Mutations in a nanobody against a salmonid C2 domain-containing protein

The starting design is a 115-residue nanobody (VHH) modelled against a C2 domain-containing protein from Salmoninae. It lies across several of the target's strands and their neighbouring loops, using all three CDRs and part of its framework. All structures and binding effects described here are computed, and none has been measured.

Target sequence, which may be a single domain of the protein: MGEIKVALKKEVKQEGDQLILEVLQCRNITYKFKSPDHLPDLYVKLYVVNVATQKRIIKKKTRVCRHDREPSFNETFRFSLNPTGHSLQLFLVSNGGKFMKKTLIGEAYIWLDKVDMRKRVVSWHKLLVSSTHNQS

Starting nanobody: QVQLVESGGGLVQAGGSLRLSCAASGFTVSGRIAAWYRQAPGKEREWVAAISPDGSATKYADSVKGRFTISRDNAKNTVYLQMNSLKPEDTAVYYCYVLTFEGYWGQGTQVTVSA

Folding the sequences together gives this model.
């Protein structure tokens, strides 16, 4: 269903660890929009999730990338937390424009314990078919 | 319709083994984080184990390390929990959880470990 590129880094600061997430771009979005020539307005909604409790502890959104099937966001988010025991949920959302509902296009999940974040790590992650969208 | 269905629970003597299965329908578990939780009577639901999207990494609660193994078969759309060396304190309803936008829980399967 496409891919999302992110960068991850952990910084150790005097006041505690920081997780630094860059939401960079998407590619190969194969979602079938209303019309084959439709150019969507896309953004990423993201959550930091505690794996043990499954509690969404932080919510953020990128800016909207308008009229682009391969958006580049290049947006940086900083979180004051130790990444251990947490995951990222990334949701690609189509902002349907005037008078149209938002559509959840794809989902990506990153388990932060597996990422060696001592240096900036850049990687592509698969966007899964949205479970909510498939119901209609 | 989306469903997670746990199976494999039952009554077992202390020291015994059970294997729990969680079969998903209506959505794909491949590429998603999955986990097992349990809830004993009068207690809060507690995390037991989690497994990475490709199955290459696992994490366990301290109370079950070395005894329980979480696994997945993405081709069968199924998550497993192998429970060995069972103790009476493992008695609980066990729930499968697969990380999605809505967060899907199974209905649970009872595990009872007799002394």
């Amino acid at each position: 269903m496409g891919e999302i590129k992110v960068a991850l880094k952990k910084e150790v600061k005097q006041e505690g660890d920081q997780l630094i997430l860059e939401v960079l771009q998407c590619r190969n979005i194969t979602y079938k929009f209303k019309s084959p020539d439709h150019l969507p307005d896309l953004y990423v909604k993201l959550y930091v999730v505690n794996v043990a409790t499954q509690k969404r502890i932080i919510k953020k959104k990128t800016r909207v990338c308008r009229h682009d099937r391969e958006p580049s966001f290049n947006e940086t988010f900083r979180f004051s937390l130790n990444p251990t025991g947490h995951s990222l949920q990334l949701f690609l959302v189509s902002n349907g424009g005037k008078f149209m509902k938002k559509t959840l296009i794809g989902e990506a999940y990153i388990w932060l314990d597996k990422v060696d974040m001592r240096k900036r790590v850049v990687s592509w992650h698969k966007l899964l078919v949205s479970s909510t969208h498939n119901q209609s | 319709q989306v469903q997670l269905v746990e199976s494999g629970g039952g009554l077992v003597q202390a020291g015994g083994s059970l294997r729990l299965s969680c079969a998903a329908s209506g959505f794909t578990v491949s590429g998603r984080i999955a986990a097992w939780y349990r809830q004993a009577p009068g207690k809060e639901r507690e995390w037991v184990a989690a497994i990475s999207p490709d199955g290459s990494a696992t994490k366990y609660a301290d109370s079950v390390k070395g005894r329980f193994t979480i696994s997945r078969d993405n081709a069968k759309n199924t998550v497993y929990l192998q429970m060995n060396s069972l103790k009476p304190e493992d008695t609980a309803v066990y729930y499968c959880y697969v990380l999605t936008f809505e967060g899907y829980w199974g209905q649970g399967t009872q595990v009872t470990v007799s002394a």

Numbering is sequential along each chain and follows no antibody scheme. Target residues are labelled as such, and all others belong to the nanobody.

In CDR1, R32 forms a salt bridge with target E107, lies against target Y109 and L128, and hydrogen-bonds to the backbone of target V129. I33, A50, S52 and K59 gather around target W111, while K59 also pairs with target D113. Framework residues Y37 and W47 meet the loop carrying target A52. In CDR3, Y97 rests on target Q54, L99 on target Q89 and Y109, and F101 on target F91 and L104. Each candidate is made from, and compared with, the best design so far, called the template.

Candidate 1 carries A57G, at a CDR2 alanine that rests against target K114. It outperforms the starting design in silico and becomes the template. The glycine only grazes target W111 and K114, so added contact does not explain the gain. Losing the methyl group may give the loop more room or freedom to settle.

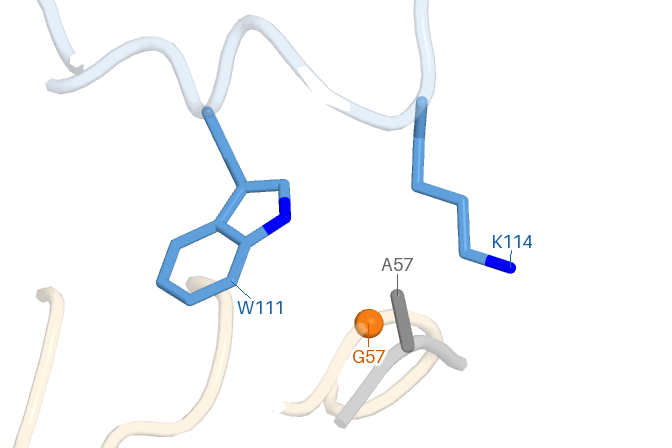
A57G beside target W111 and K114, with the old side chain in gray, the new one in orange and target residues in blue. Throughout, dashed lines are the polar contacts of just the one model drawn; the text follows the consensus of the predictions, so the two can differ.

Candidate 2 combines S30G/T58N. S30 in CDR1 brushes target L128, and T58 in CDR2 brushes target W111. The pair is predicted to be advantageous, and both mutations join the template. The new residues keep the same marginal contacts, which leaves the cause unclear, and neither mutation can be credited alone.

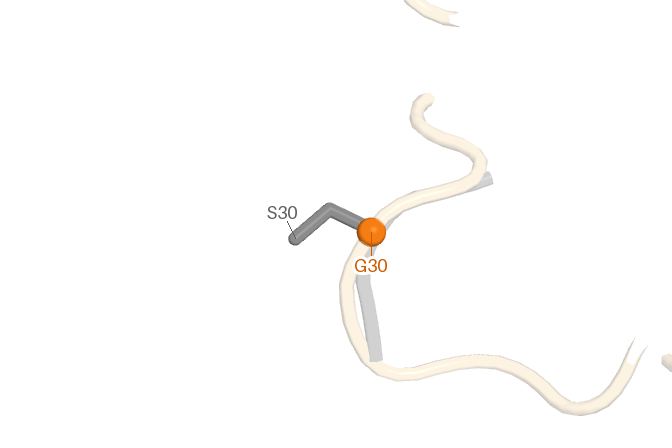
S30G, with no target residue near enough to be drawn.

Candidate 3 makes F101W in CDR3, where the phenylalanine lies on target F91 and L104 and its backbone hydrogen-bonds to target R56. The mutation is predicted to be tolerated without benefit, so the template stands. Tryptophan keeps these contacts and reaches target K45, while Y104 loses a hydrogen bond to target S131. More aromatic surface appears to bring no net gain here.

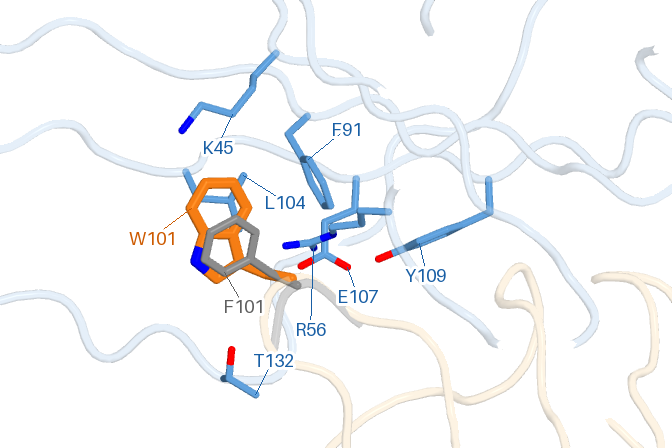
F101W among target K45, R56, F91 and L104.

Candidate 4 carries R32P/Y97D, replacing the arginine paired with target E107 and the tyrosine resting on target Q54. It underperforms heavily in silico and is dropped. No reliable bound arrangement emerges. Proline removes a positive charge and constrains CDR1, while aspartate puts a short acid in place of a ring, and either could be responsible.

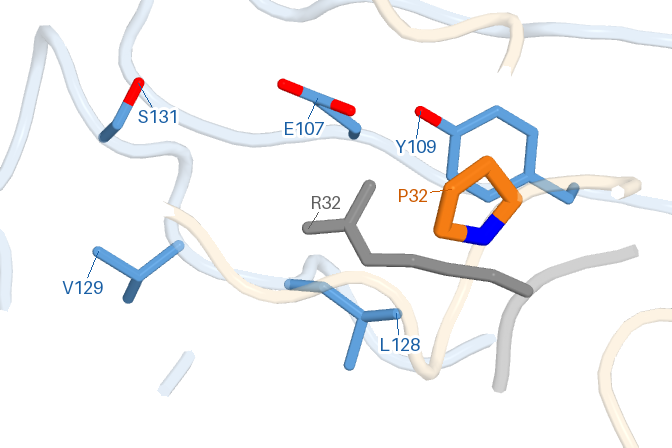
R32P with target E107, Y109, L128 and V129.

Candidate 5 makes A50I/K59R in CDR2. Both original residues touch target W111, and the lysine also forms the salt bridge with target D113. The combination is predicted to be severely damaging and is not kept. Those contacts nevertheless survive, both new side chains reach target V51, and I50 also meets target Q54. Elsewhere, Y104 gains a hydrogen bond to the backbone of target S131, and P53 comes away from target Y109. The extra bulk may shift how CDR2 sits, though the two mutations cannot be separated.

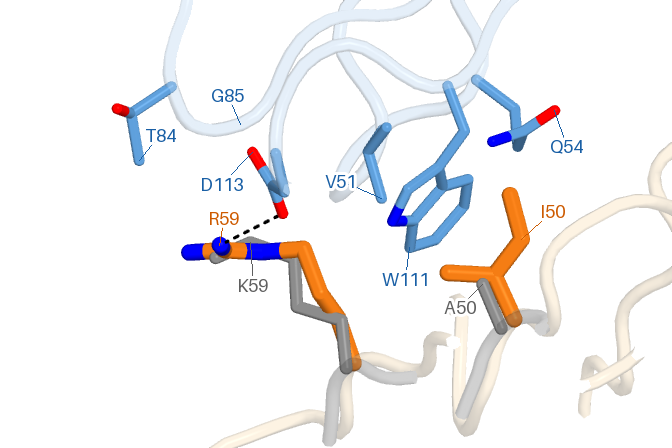
A50I/K59R with target V51, Q54, W111 and D113.

Candidate 6 has R32L alone, at the arginine that engages target E107, Y109, L128 and V129. It underperforms the template in silico by a wide margin and is set aside. The nanobody can no longer be placed with confidence. Leucine offers hydrophobic surface but no charge or side-chain hydrogen bonding, which suggests that this spot near an acidic target residue prefers a long, basic side chain.

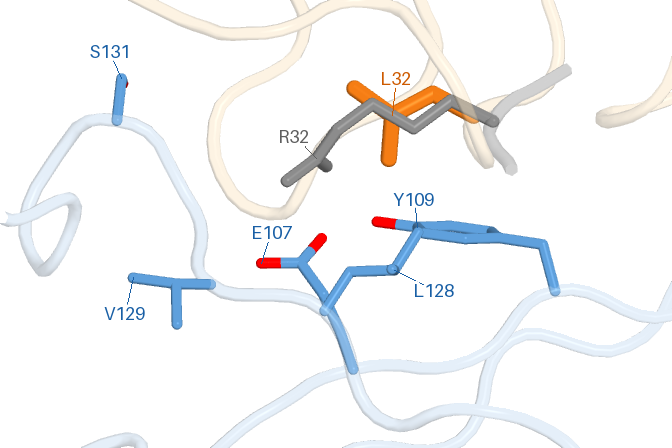
R32L with target E107, Y109, L128 and V129.

Candidate 7 introduces S52E, where a small CDR2 serine sits against target W111. This is predicted to be highly damaging, and the serine stays. The variant has no dependable pose from which to read contacts. A plausible reason is that glutamate is too large for the space beside the indole ring, where its charge would also be costly to bury.

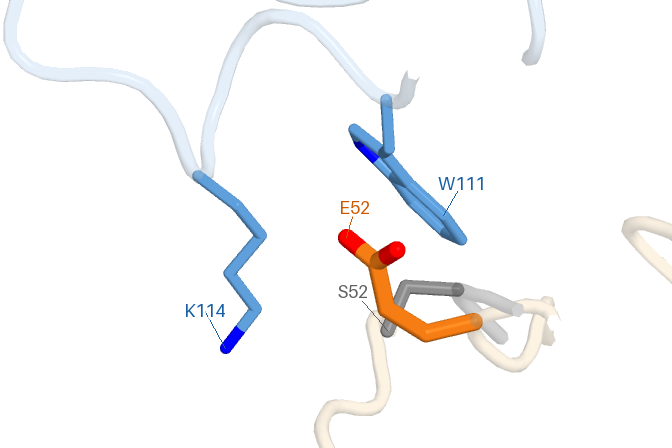
S52E near target W111 and K114.

Candidate 8 combines G26S/S52T. G26 in CDR1 has no consistent contact with the target, while S52 lies on target W111. In silico the pair greatly underperforms the template and is discarded. Its binding mode is unresolved. Threonine's extra methyl group may crowd the tryptophan, although an effect of G26S on the shape of CDR1 cannot be excluded.

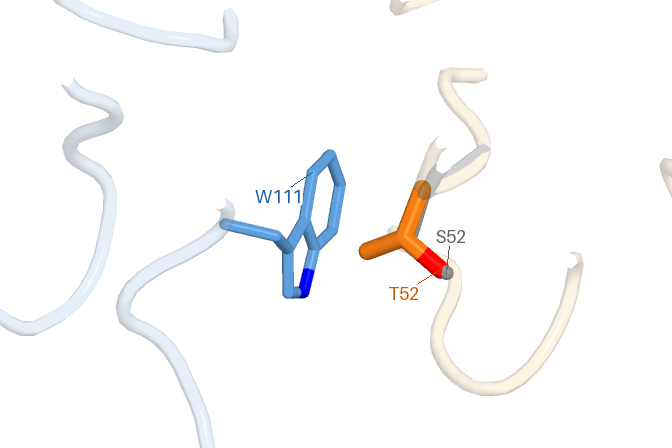
S52T beside target W111, with the variant laid onto the template's pose.

Candidate 9 carries I51Y/E102T, at a CDR2 isoleucine that grazes target W111 and a CDR3 glutamate that grazes target T132. The pair is predicted to be very damaging, leaving the template unchanged. Both positions remain at the fringe of the interface. F27 gains contact with target S131 and Y37 gains hydrogen bonds to target V51 and Q54, while Y104 loses its bond to target S131. These shifts do not explain the loss. Position 51 usually points into a nanobody's core, so a tyrosine there might distort CDR2.

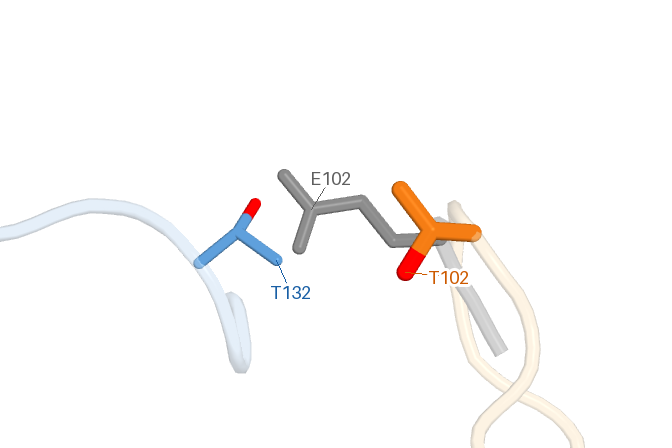
E102T beside target T132.

Candidate 10 makes G57I, at the previously introduced glycine that now just skims target W111. It underperforms sharply in silico, and glycine is retained. Isoleucine does settle against target W111 and K114, D54 gains a salt bridge with target K114, and F27 meets target S131, so more contacts need not mean a better design. With glycine ahead of both alanine and isoleucine, this turn probably favors minimal bulk or a backbone shape that glycine adopts easily.

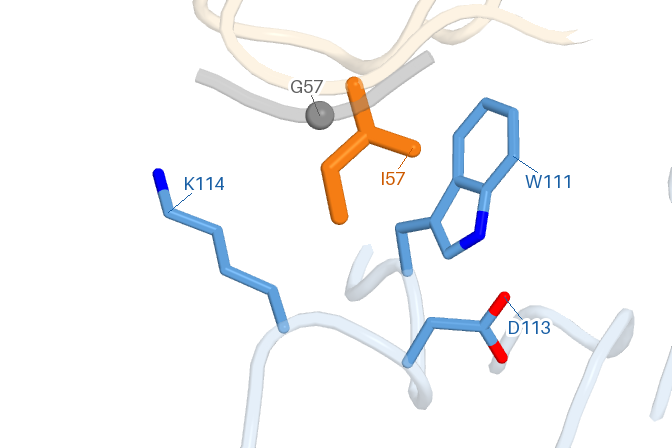
G57I with target W111, D113 and K114.

Candidate 11 introduces G31V in CDR1, where the glycine lightly touches target Y109 and L128. The mutation is predicted to be strongly damaging and is left out. No well-defined complex results. A branched side chain may collide with the target or bend the loop that positions neighbouring R32.

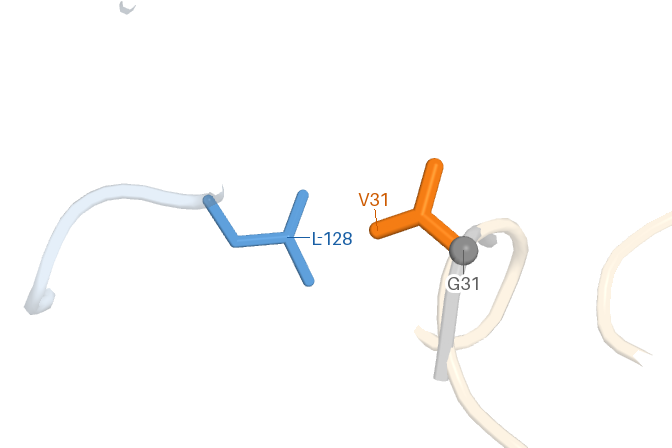
G31V beside target L128.

Candidate 12 has A50G, removing the methyl group that rests on target W111. In silico it underperforms by a large margin, so alanine remains. The nanobody's placement becomes uncertain. The methyl probably fills a small space against the ring, and glycine may also loosen the strand. Together with A50I/K59R, this suggests a narrow size preference at position 50.

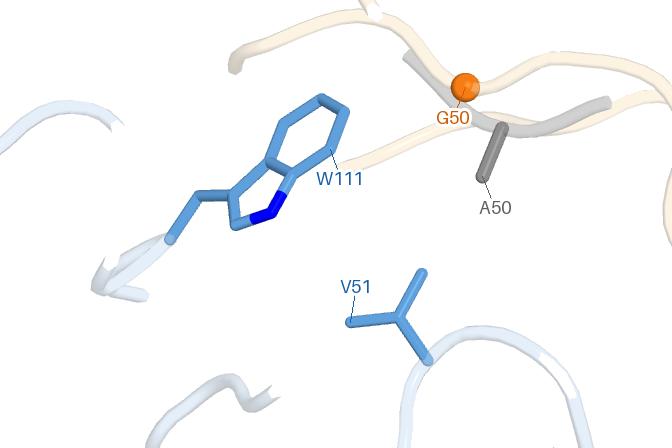
A50G with target V51 and W111.

Candidate 13 makes S52I, placing a hydrophobic side chain where serine meets target W111. It is predicted to be severely damaging and is not carried forward. Again there is no trustworthy pose. Charged, polar and hydrophobic replacements have all fared badly here, threonine as part of a pair, and all are larger than serine. Lack of room is the simplest inference.

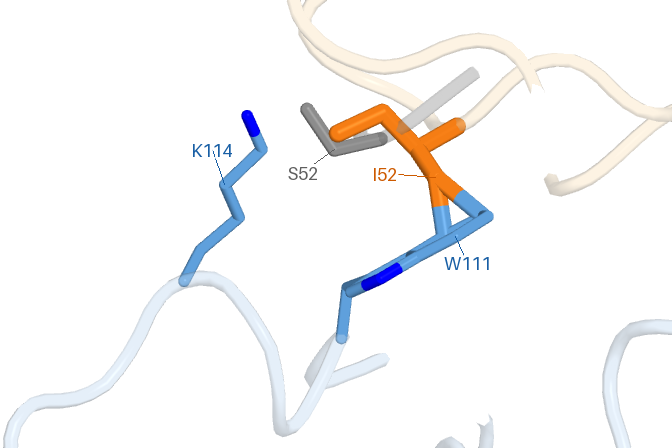
S52I near target W111 and K114.

Candidate 14 combines R32K/F101L. The arginine engages target E107, Y109, L128 and V129, and the phenylalanine covers target F91 and L104. The pair performs on a par with the template in silico and is not adopted. K32 keeps only the contact with target Y109, whereas L101 preserves the phenylalanine's contacts. Y37 gains a hydrogen bond to the backbone of target T53, L99 reaches target V49, and the T100 backbone bonds to target R56. The salt bridge thus seems dispensable in this setting, perhaps because lysine retains the positive charge or because the gains elsewhere compensate.

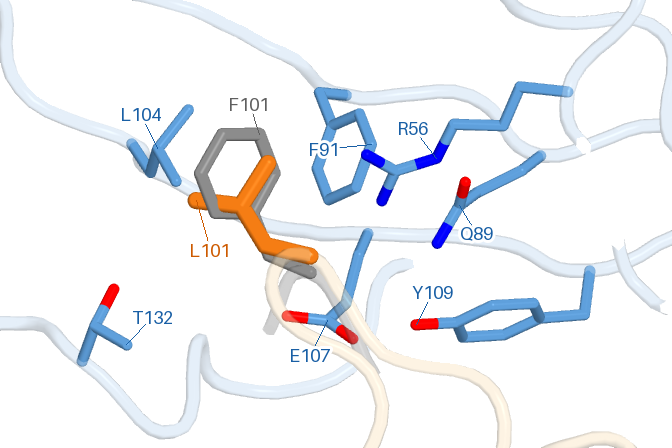
F101L among target R56, F91 and L104.

Candidate 15 carries T100I/Y104G in CDR3. T100 skims target R56, E107, Y109 and S131, while Y104 lies against target S131 and hydrogen-bonds to it. The mutations are predicted to be tolerated, with no gain to displace the template. G104 has no lasting contact, but I100 now leans on target S131 and L99 reaches target V49. The tyrosine may contribute little, or the isoleucine may make up for it.

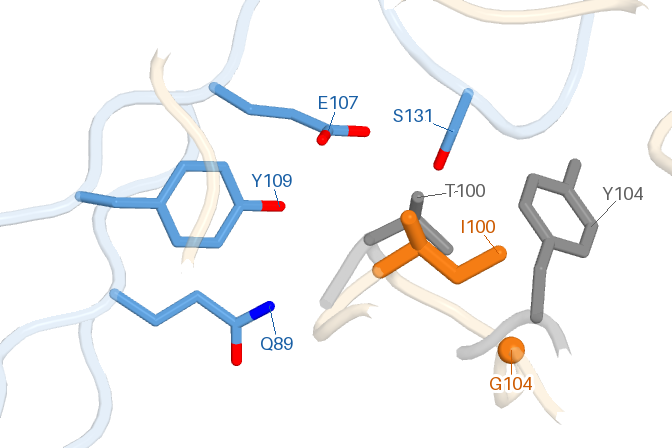
T100I/Y104G with target Q89, E107, Y109 and S131.

Candidate 16 makes F101A, removing the ring that lies on target F91 and L104. It outperforms the template in silico by a wide margin and takes its place. Alanine keeps the backbone hydrogen bond to target R56 and still touches target F91, but no longer reaches target L104. The T100 backbone gains a hydrogen bond to target Q89, and Y104 loses its bond to target S131. Since neither tryptophan nor leucine (alongside R32K) brought a gain, a small side chain may be what lets the CDR3 backbone fit more snugly against the target's strands.

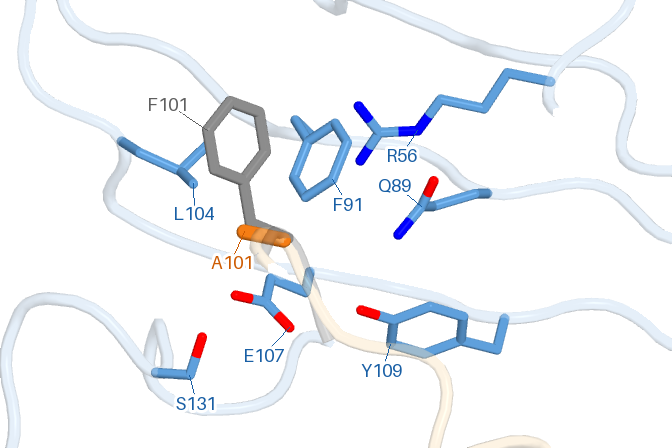
F101A among target R56, Q89, F91 and L104.

Candidate 17 introduces L99W, at a CDR3 leucine that now contacts target V49, Q89 and Y109. The predicted effect is neutral, and leucine stays. Tryptophan keeps these partners and extends to target V51 and S87. I33 meets target Y109, and Y37 and Y97 gain hydrogen bonds to target Q54, but the T100 backbone loses its bond to target Q89. There appears to be room for a large ring, with gains and losses roughly cancelling.

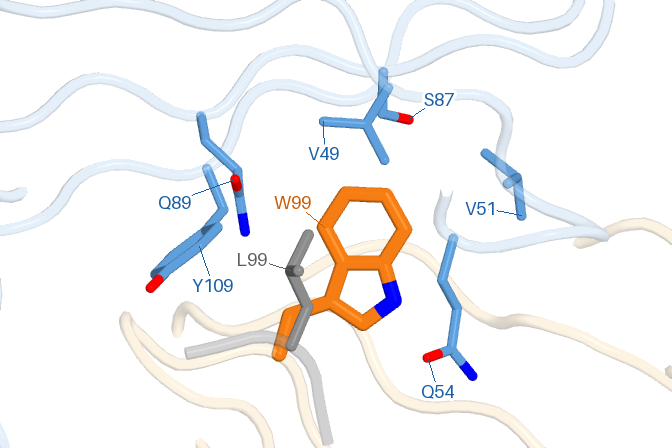
L99W among target V49, V51, S87, Q89 and Y109.

Candidate 18 has E102T alone, where the glutamate makes glancing contact with target T132. It is predicted to be tolerated, roughly matching the template, and is not adopted. Threonine makes no persistent contact, so this position seems to matter little. That points to I51Y as the likelier cause of the loss in candidate 9, although the template has since acquired F101A.

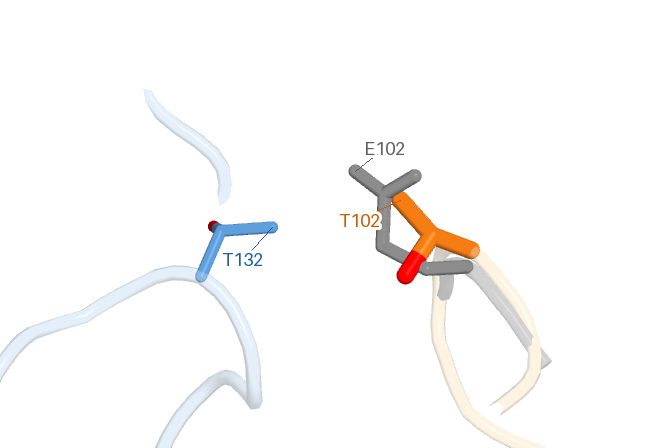
E102T beside target T132.

The best design overall is candidate 16, which carries S30G/A57G/T58N/F101A. It greatly outperforms the starting design in silico, and its interface is predicted with confidence.

Final nanobody: QVQLVESGGGLVQAGGSLRLSCAASGFTVGGRIAAWYRQAPGKEREWVAAISPDGSGNKYADSVKGRFTISRDNAKNTVYLQMNSLKPEDTAVYYCYVLTAEGYWGQGTQVTVSA

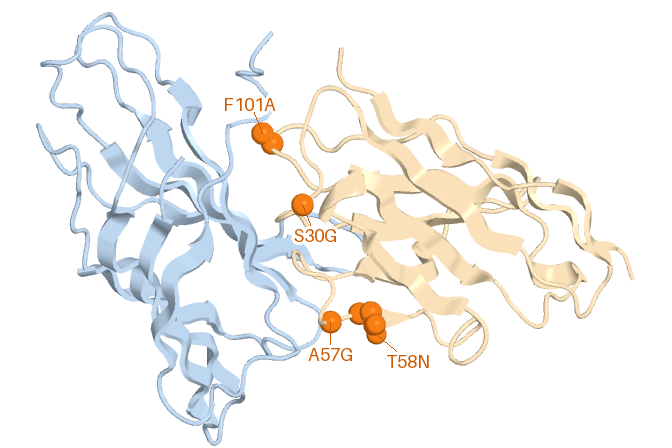
The whole final complex, with the target in pale blue, the nanobody in pale orange and side chains that differ from the start as orange spheres.

The predictions favor a binder that fits closely around target W111, using I33, a small alanine at 50, a small serine at 52, and K59, which also pairs with target D113. Near target E107 and Y109 they favor a long, basic residue at 32, with arginine retained and lysine tolerated alongside F101L. Y37, W47 and Y97 cover the loop around target A52 and Q54, though none is tested alone. In CDR3 the preference is for a hydrophobic residue at 99, either leucine or tryptophan, and alanine at 101, with backbone hydrogen bonds to target R56 and Q89. Glycine is favored at 31 and 57, S30G/T58N helps as a pair, and the side chains at 100, 102 and 104 appear more forgiving.

The predictions argue against enlarging S52, removing the methyl at 50, putting branched side chains at 31 or 57, and taking the positive charge from 32. They also disfavor the bulkier A50I/K59R pair and probably a tyrosine at 51. On this surface, adding bulk to gain contacts brings no predicted improvement, whereas trimming the side chains at 57 and 101 does.